Design review of a minibinder against ribosome-binding factor A

This site posed a mixed chemical problem. A target helix offered valine, leucine and isoleucine for burial, while the neighbouring strands and loops presented hydroxyl groups, backbone and charged side chains that needed polar partners. The target was ribosome-binding factor A from a PVC group bacterium, and the binder was a helical protein of 79 residues.

Target sequence: MSVDRLVRVNELLKREIGLSLYRVITEGDFDLSAVTITKVTVSKDLAAARVLVSIRDHEEERGQMLESLMAHRGAIQKLVSSVVVLKRTPRLHFELDTSIEEGDRVLRLLTDLDPADGGAAPADSGPGAAERPAREGG

Starting binder: MSLYERIKRLLEEYKERLERVIKSYKNPRAVRALREEKNRFEDVIKDNYDNLDLAEYYLKAFMRFTDEAEEIAERRASQ

Co-folded model of the target and the binder:
């Protein structure tokens, strides 16, 4: 599939997945108004799609709300496949958008810098300094 | 000016402000973290120009992030 067609498929899926949530999620205690699809990336072979989700507010419940979305995956996929005609229906993988949380983490890093660091950058310590931030520690 | 054009203008304005904050740091971890976060906000905002309410939501978060980063940098410079 061409890159331009993949972009169009991503945009179409983003819209249709978002709309499907209102039909599929009927729990009265689930705040659907806080949930928005921010990005969809479908694989070239249409086997899978990564679905990034923003959940506004509900800081303590976001993980639980994401799991509730994932529990509706089959129903969401069925609805989307009835509207979006593709060679195959991709399996949806829901993940939280973390832009705001990562921002808070960066601000804490800046606040916690040693005052002796105040304006003189240490020399780059080489390739080892490029190791990823502590994912498991985050 | 349309909401779309206002979002685009403010995104570029705040990217420039954040780049000035980045240049005030010599610590490579701080520089990298700030640049990665700048790119992350830019991506989520631009990816959602088809939903301007959401793009604006992330733009406001980016603006707040930039304001706070400037304040932290200014406090360090004044010490």
């Amino acid at each position: 599939m061409s890159v331009d067609r993949l972009v169009r498929v991503n945009e179409l899926l983003k819209r249709e997945i978002g709309l499907s949530l209102y039909r599929v999620i009927t729990e009265g205690d689930f705040d659907l108004s806080a949930v928005t699809i921010t990005k969809v990336t479908v694989s070239k072979d249409l086997a899978a799609a990564r679905v990034l989700v923003s959940i506004r507010d509900h800081e303590e419940e976001r993980g639980q709300m994401l799991e509730s979305l994932m529990a509706h995956r089959g129903a969401i996929q069925k609805l989307v496949s009835s509207v979006v005609v593709l060679k195959r229906t991709p399996r949806l993988h829901f993940e939280l958008d973390t832009s705001i949380e990562e921002g808070d983490r960066v601000l804490r890093l800046l606040t916690d810098l040693d005052p002796a660091d105040g304006g003189a950058a240490p020399a780059d310590s080489g390739p080892g300094a490029a190791e990823r931030p502590a994912r498991e520690g985050g | 000016m349309s909401l779309y054009e206002r979002i685009k203008r403010l995104l570029e304005e705040y990217k420039e402000r954040l780049e000035r904050v980045i240049k005030s740091y010599k610590n490579p971890r701080a520089v990298r973290a700030l640049r990665e976060e700048k790119n992350r906000f830019e991506d989520v905002i631009k990816d959602n120009y088809d939903n301007l309410d959401l793009a604006e939501y992330y733009l406001k978060a980016f603006m707040r992030f930039t304001d706070e980063a400037e304040e932290i940098a200014e406090r360090r410079a004044s010490q």

All structures and binding outcomes here were computed, and none was measured. Each step made replacements in the template, meaning the best design so far, and was compared with it. Target residues are labelled as such; all others belong to the binder.

Step 1. F41Y+N48H+Y57F. F41 had rested on target S99 and I100, N48 had hydrogen-bonded to target K14 and the T38 backbone, and Y57 had lain against target R56 and I100. With these replacements, recognition was predicted to deteriorate, so the template stayed. Y41 made only glancing contact, H48 disengaged, and F57 moved to target T36, T38 and S54. Salt bridges from D47 and D50 also vanished, suggesting a disrupted polar network.

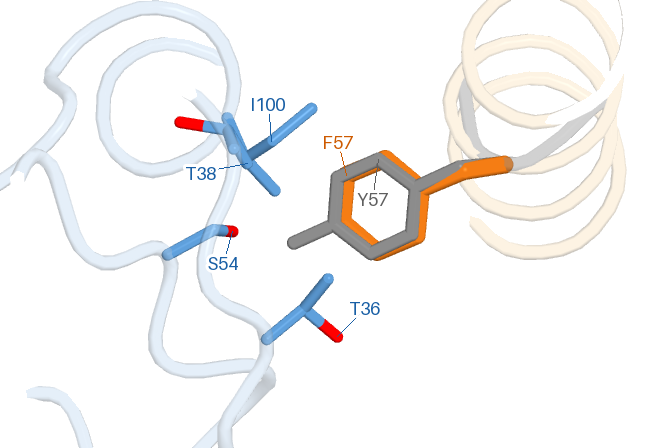
Y57F with target T36, T38, S54 and I100, showing the old side chain in gray, the new in orange and target residues in blue. Dashes in these pictures mark polar contacts in a single prediction; only those that persist from model to model count as bonds in the text.

Step 2. A33S+L34H. These helix 2 residues had touched target V106, with L34 also reaching L110. For this binder, the pair greatly hindered predicted binding and was dropped. No reliable bound arrangement emerged, plausibly because polar groups were costly to bury against the hydrophobic target helix.

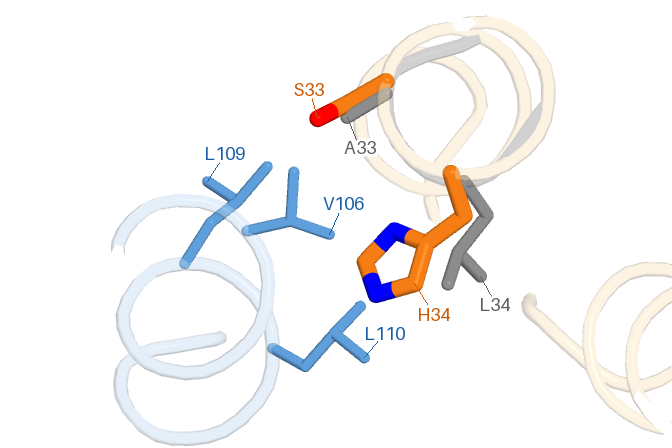
A33S+L34H overlaid on the earlier pose, with target V106, L109 and L110.

Step 3. Y25H+E37D+I72L. Y25 had covered target L110 and L113, E37 had met target E102 and hydrogen-bonded to the G103 backbone, and I72 had touched target L107 and L110. Modelled binding was about flat against the template, which was retained. H25 only grazed target L110, D37 moved to target V106, and L72 kept L110. The contacts thinned, leaving the tolerance unexplained.

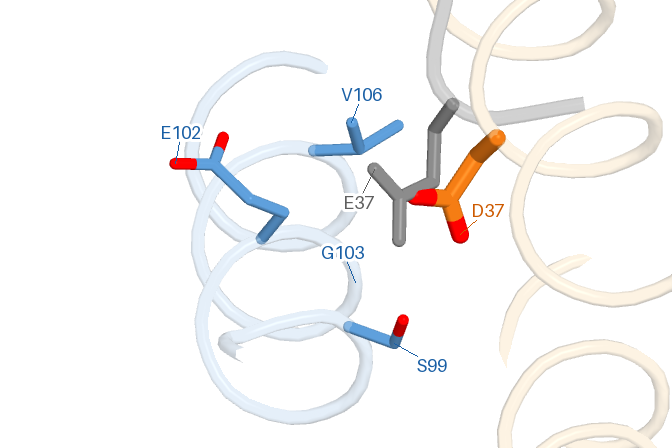
E37D with target S99, E102, G103 and V106.

Step 4. E37Q+Y57E+S78A. E37 had sat beside target E102 and G103, and Y57 against target R56 and I100; S78 had no stable partner. Predicted affinity went up, and this variant became the template. Q37 hydrogen-bonded to the target backbone at S99 and G103, E57 formed a salt bridge with target R56, and A78 remained free. Removing an acid beside target E102 and placing one beside an arginine could each have helped.

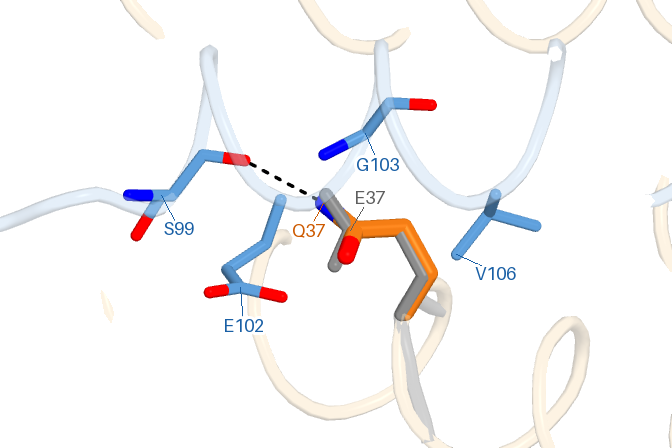
E37Q with target S99, E102, G103 and V106.

Step 5. A33H+F41W+A73V. A33 had contacted target V106 and F41 target I100, while A73 had brushed target A120. Per the model, the set probably impaired recognition, and it was discarded. H33 added target L109, W41 added target S99, and V73 had no lasting contact. The binder shifted and Y25 lost target L113, G119 and A120, perhaps because the bulkier side chains displaced helix 2.

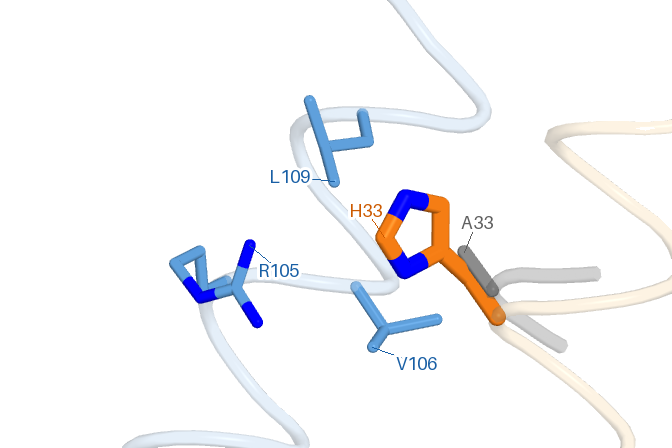
A33H with target R105, V106 and L109.

Step 6. N48D+E57M+E68L. N48 had bonded to target K14 and the T38 backbone, E57 had paired with target R56, and E68 had leaned on target L107. Recognition was expected to deteriorate sharply, and the template stood. In a shifted pose, D48 paired with target K39, M57 disengaged, and L68 kept target L107. D47 and D50 both lost target K14, so the new salt bridge apparently could not repay the polar losses.

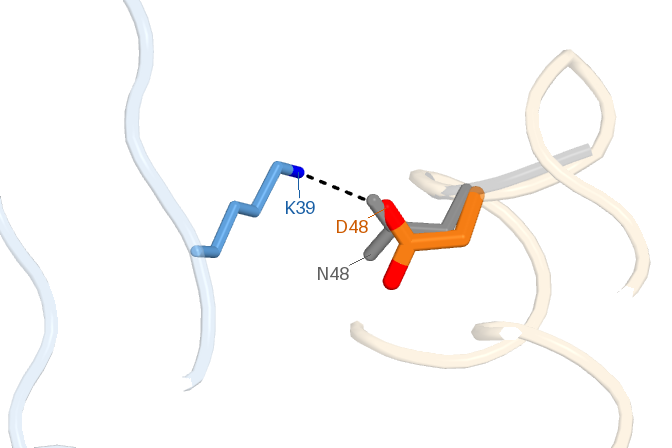
N48D with target K39.

Step 7. R29L+D50Y+Y58L. R29 had lain on target L109, D50 had formed a salt bridge with target K14, and Y58 had covered target T38 and I100. These replacements severely hindered modelled binding and were rejected. The binder moved, L29 scarcely reached target L109, and neither Y50 nor L58 held a partner. Losing the charge pair, the aromatic packing or both was the likely cause.

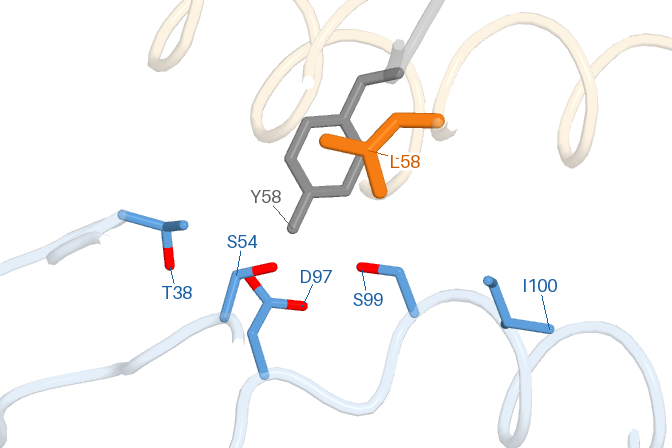
Y58L with target T38, S54, D97, S99 and I100.

Step 8. V44I+E74R. V44 had skimmed target D97 and S99, and E74 had made no sustained contact. Predicted binding was down against the template, which remained. I44 reached target T38 and D97, R74 stayed off the interface, and Y58 gained a hydrogen bond to target D97. R76 lost its bond to the target D114 backbone, but this mixed exchange did not clearly explain the decline.

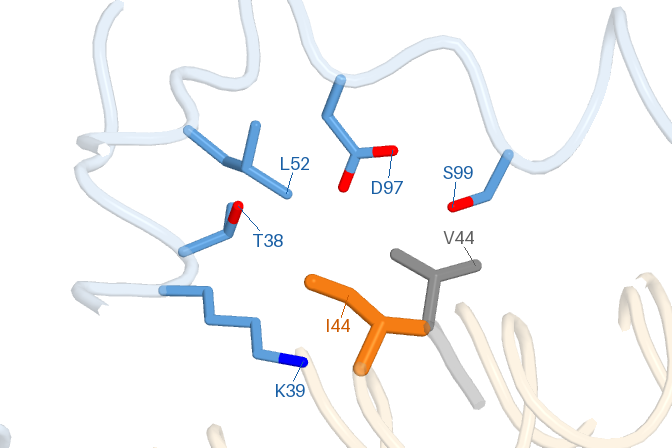
V44I with target T38, K39, L52, D97 and S99.

Step 9. V44I+D47S+E74R. V44 and E74 began as in step 8, while D47 had a salt bridge with target K39 and a backbone hydrogen bond to target K14. Predicted affinity rose, making this the new template. The pose shifted, I44 settled on target T38 and K39, and Y58 again bonded to target D97. S47 gave up the salt bridge but kept the backbone bond and the packing on target K39. Only D47S distinguished this variant from step 8, so it made the difference in this background, possibly by letting helix 2 seat differently.

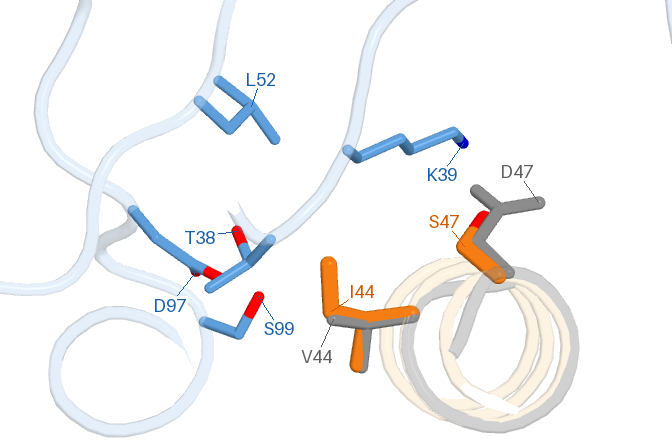
V44I+D47S with target T38, K39, L52, D97 and S99.

Step 10. S47T+N48S+Y58R. S47 had contacted target K14 and K39, N48 had linked target K14 and T38, and Y58 had touched target T38 and bonded to D97. According to the model, the set probably impaired recognition badly, and it was abandoned. T47 picked up the target T38 backbone, S48 lost contact, and R58 bonded to target S54 instead. Serine was probably too short to replace the amide, and arginine a poor substitute for the ring.

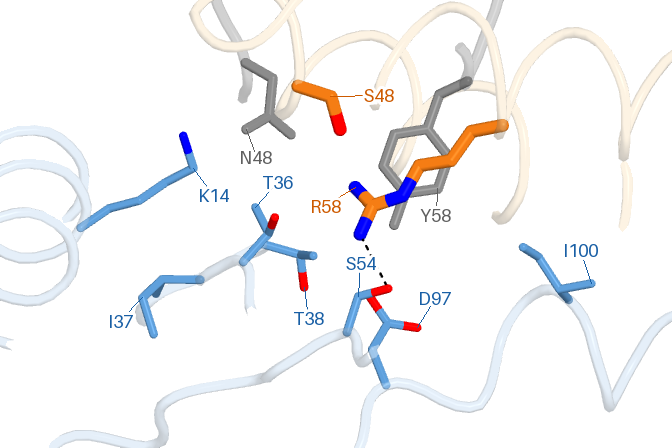
N48S+Y58R with target K14, T36, T38, S54, D97 and I100.

Step 11. F41Y+A61H. F41 had only grazed target S99, and A61 had rested on target I100. Recognition was predicted to continue essentially unaltered, so the template was kept. Y41 lightly touched target S99 and I100, and H61 stayed on I100, suggesting room for larger side chains there without a clear reward.

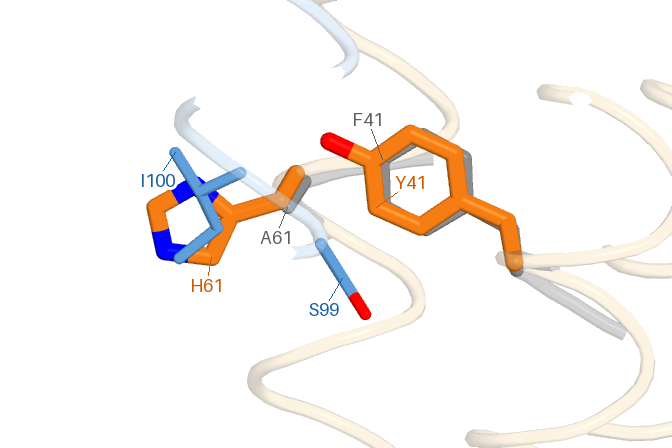
F41Y+A61H with target S99 and I100.

Step 12. F65Y+E68F. In helix 3, F65 had covered target G103, V106 and L107, and E68 had touched target L107. The pair hindered predicted binding and was not adopted. Both new residues kept the same partners, so the contacts gave no explanation. A hydroxyl against a nonpolar surface, or crowding between the rings, was conceivable.

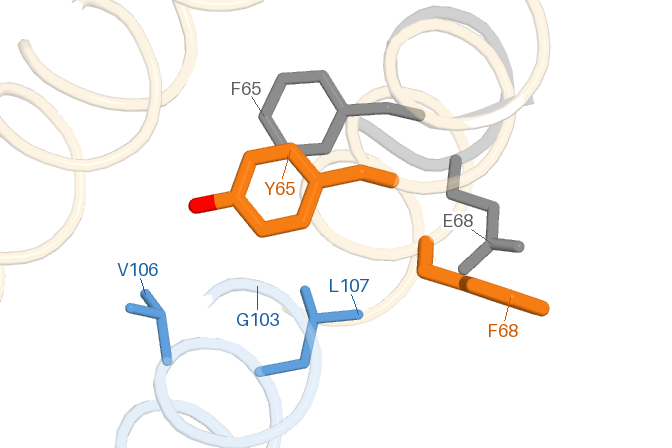
F65Y+E68F with target G103, V106 and L107.

Step 13. L18V+A61H. L18, in helix 1, had no regular target contact, and A61 had met target I100. Computed binding was roughly level with the template, which stayed. V18 remained off the interface and H61 again touched target I100, consistent with a permissive position 61.

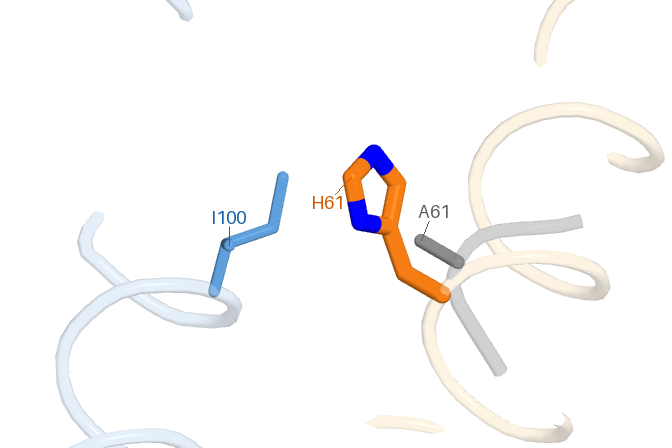
A61H with target I100.

Step 14. A30M+N48Q+D50Y. A30 had brushed target L110 and L113, N48 had bonded to target K14 and T38, and D50 had paired with target K14. Predicted affinity fell steeply, and the variant was set aside. The binder shifted, with M30 lying on target L110, L113 and D114. Q48 kept only the target T38 backbone bond, and Y50 just reached target E11. The added packing seemingly could not offset releasing target K14.

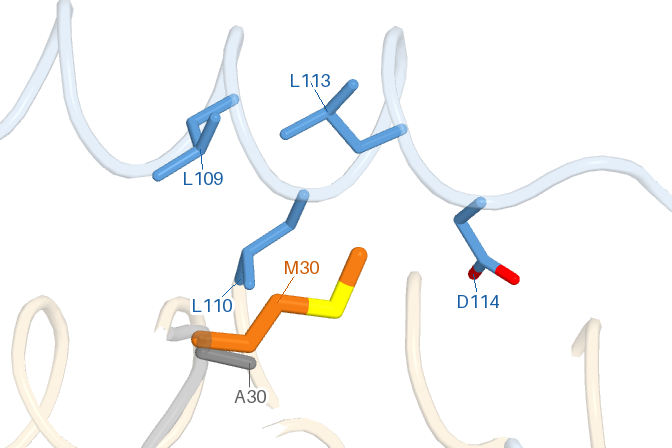
A30M with target L109, L110, L113 and D114.

Step 15. P28E+D43E+I44L. P28 had no persistent partner, D43 had a salt bridge with target K39, and I44 had rested on target T38 and K39. In the model, the set probably weakened recognition, leaving the template in place. E28 stayed free, E43 hardly met target K39, L44 drifted toward target D97 and S99, and S47 lost target K14. Side-chain length and branching appeared to matter along this strand, even with charge and hydrophobicity conserved.

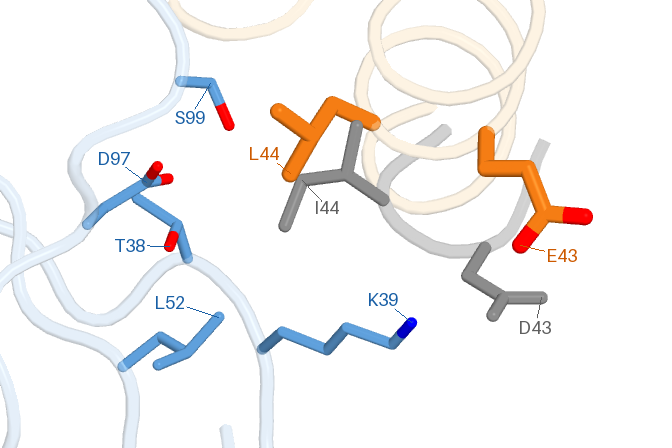
D43E+I44L with target T38, K39, L52, D97 and S99.

Step 16. A33N+I44M+A69D. A33 had touched target V106, I44 had contacted target T38 and K39, and A69 had skimmed target L107 and L110. Recognition was predicted to deteriorate greatly, and the replacements were dropped. The model found no dependable complex. An amide and a carboxylate facing the hydrophobic target helix were plausible causes, though I44M could have contributed.

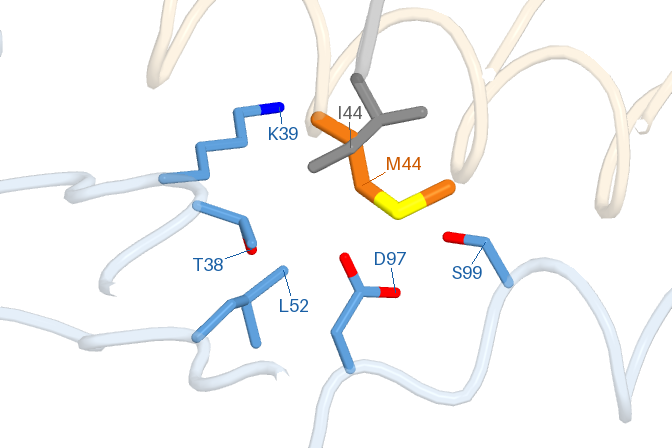
I44M overlaid on the earlier pose, with target T38, K39, L52, D97 and S99.

Step 17. F41Y+L54T. F41 had made slight contact with target S99, as had L54 with target T36 and T38. The pair helped predicted binding and became the template. Y41 still only grazed target S99 and I100, while T54 packed against target T36 and N48 gained packing on target T38. The smaller threonine may have fitted the strand better, although it was never tried alone.

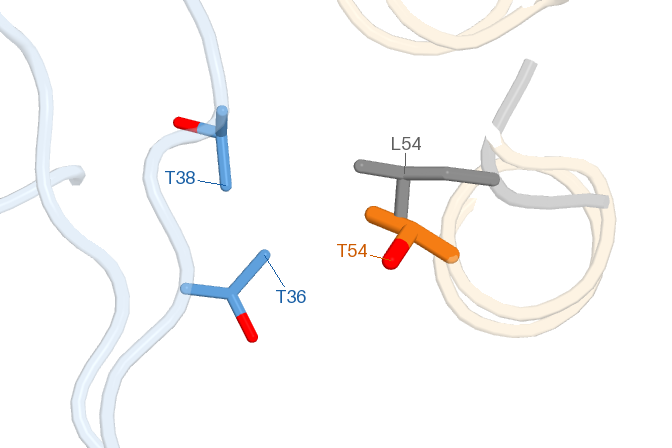
L54T with target T36 and T38.

The best design carried E37Q+F41Y+V44I+D47S+L54T+Y57E+E74R+S78A. Its interface was modelled with confidence, and its predicted binding was far better than that of the starting binder.

Final binder: MSLYERIKRLLEEYKERLERVIKSYKNPRAVRALREQKNRYEDIIKSNYDNLDTAEEYLKAFMRFTDEAEEIARRRAAQ

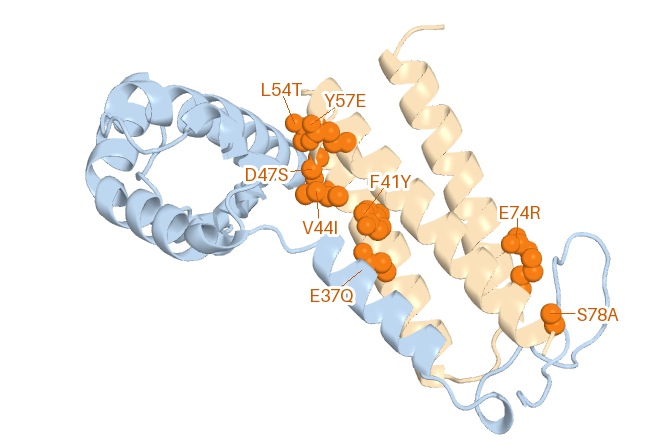
The final complex, with the target in pale blue, the binder in pale orange and side chains differing from the start as orange spheres.

Along target V106, L107 and L110, the predictions favored nonpolar cover from A33, L34, F65 and I72. Near target E102 they favored neutral Q37, bonded to the target backbone. On the polar side they favored N48 linking target K14 and T38, and acids at 43, 50 and 57 facing target K39, K14 and R56. I44, a small S47 and T54 suited the strand, with Y58 spanning target T38, I100 and D97. Position 61 accepted alanine or histidine.

The predictions argued against polar replacements at 33, 34 and 69, against replacing N48, D50 or Y58, and against adding bulk at the expense of the bonds to target K14. Because replacements came in groups, these preferences were inferences, strongest where a pattern recurred.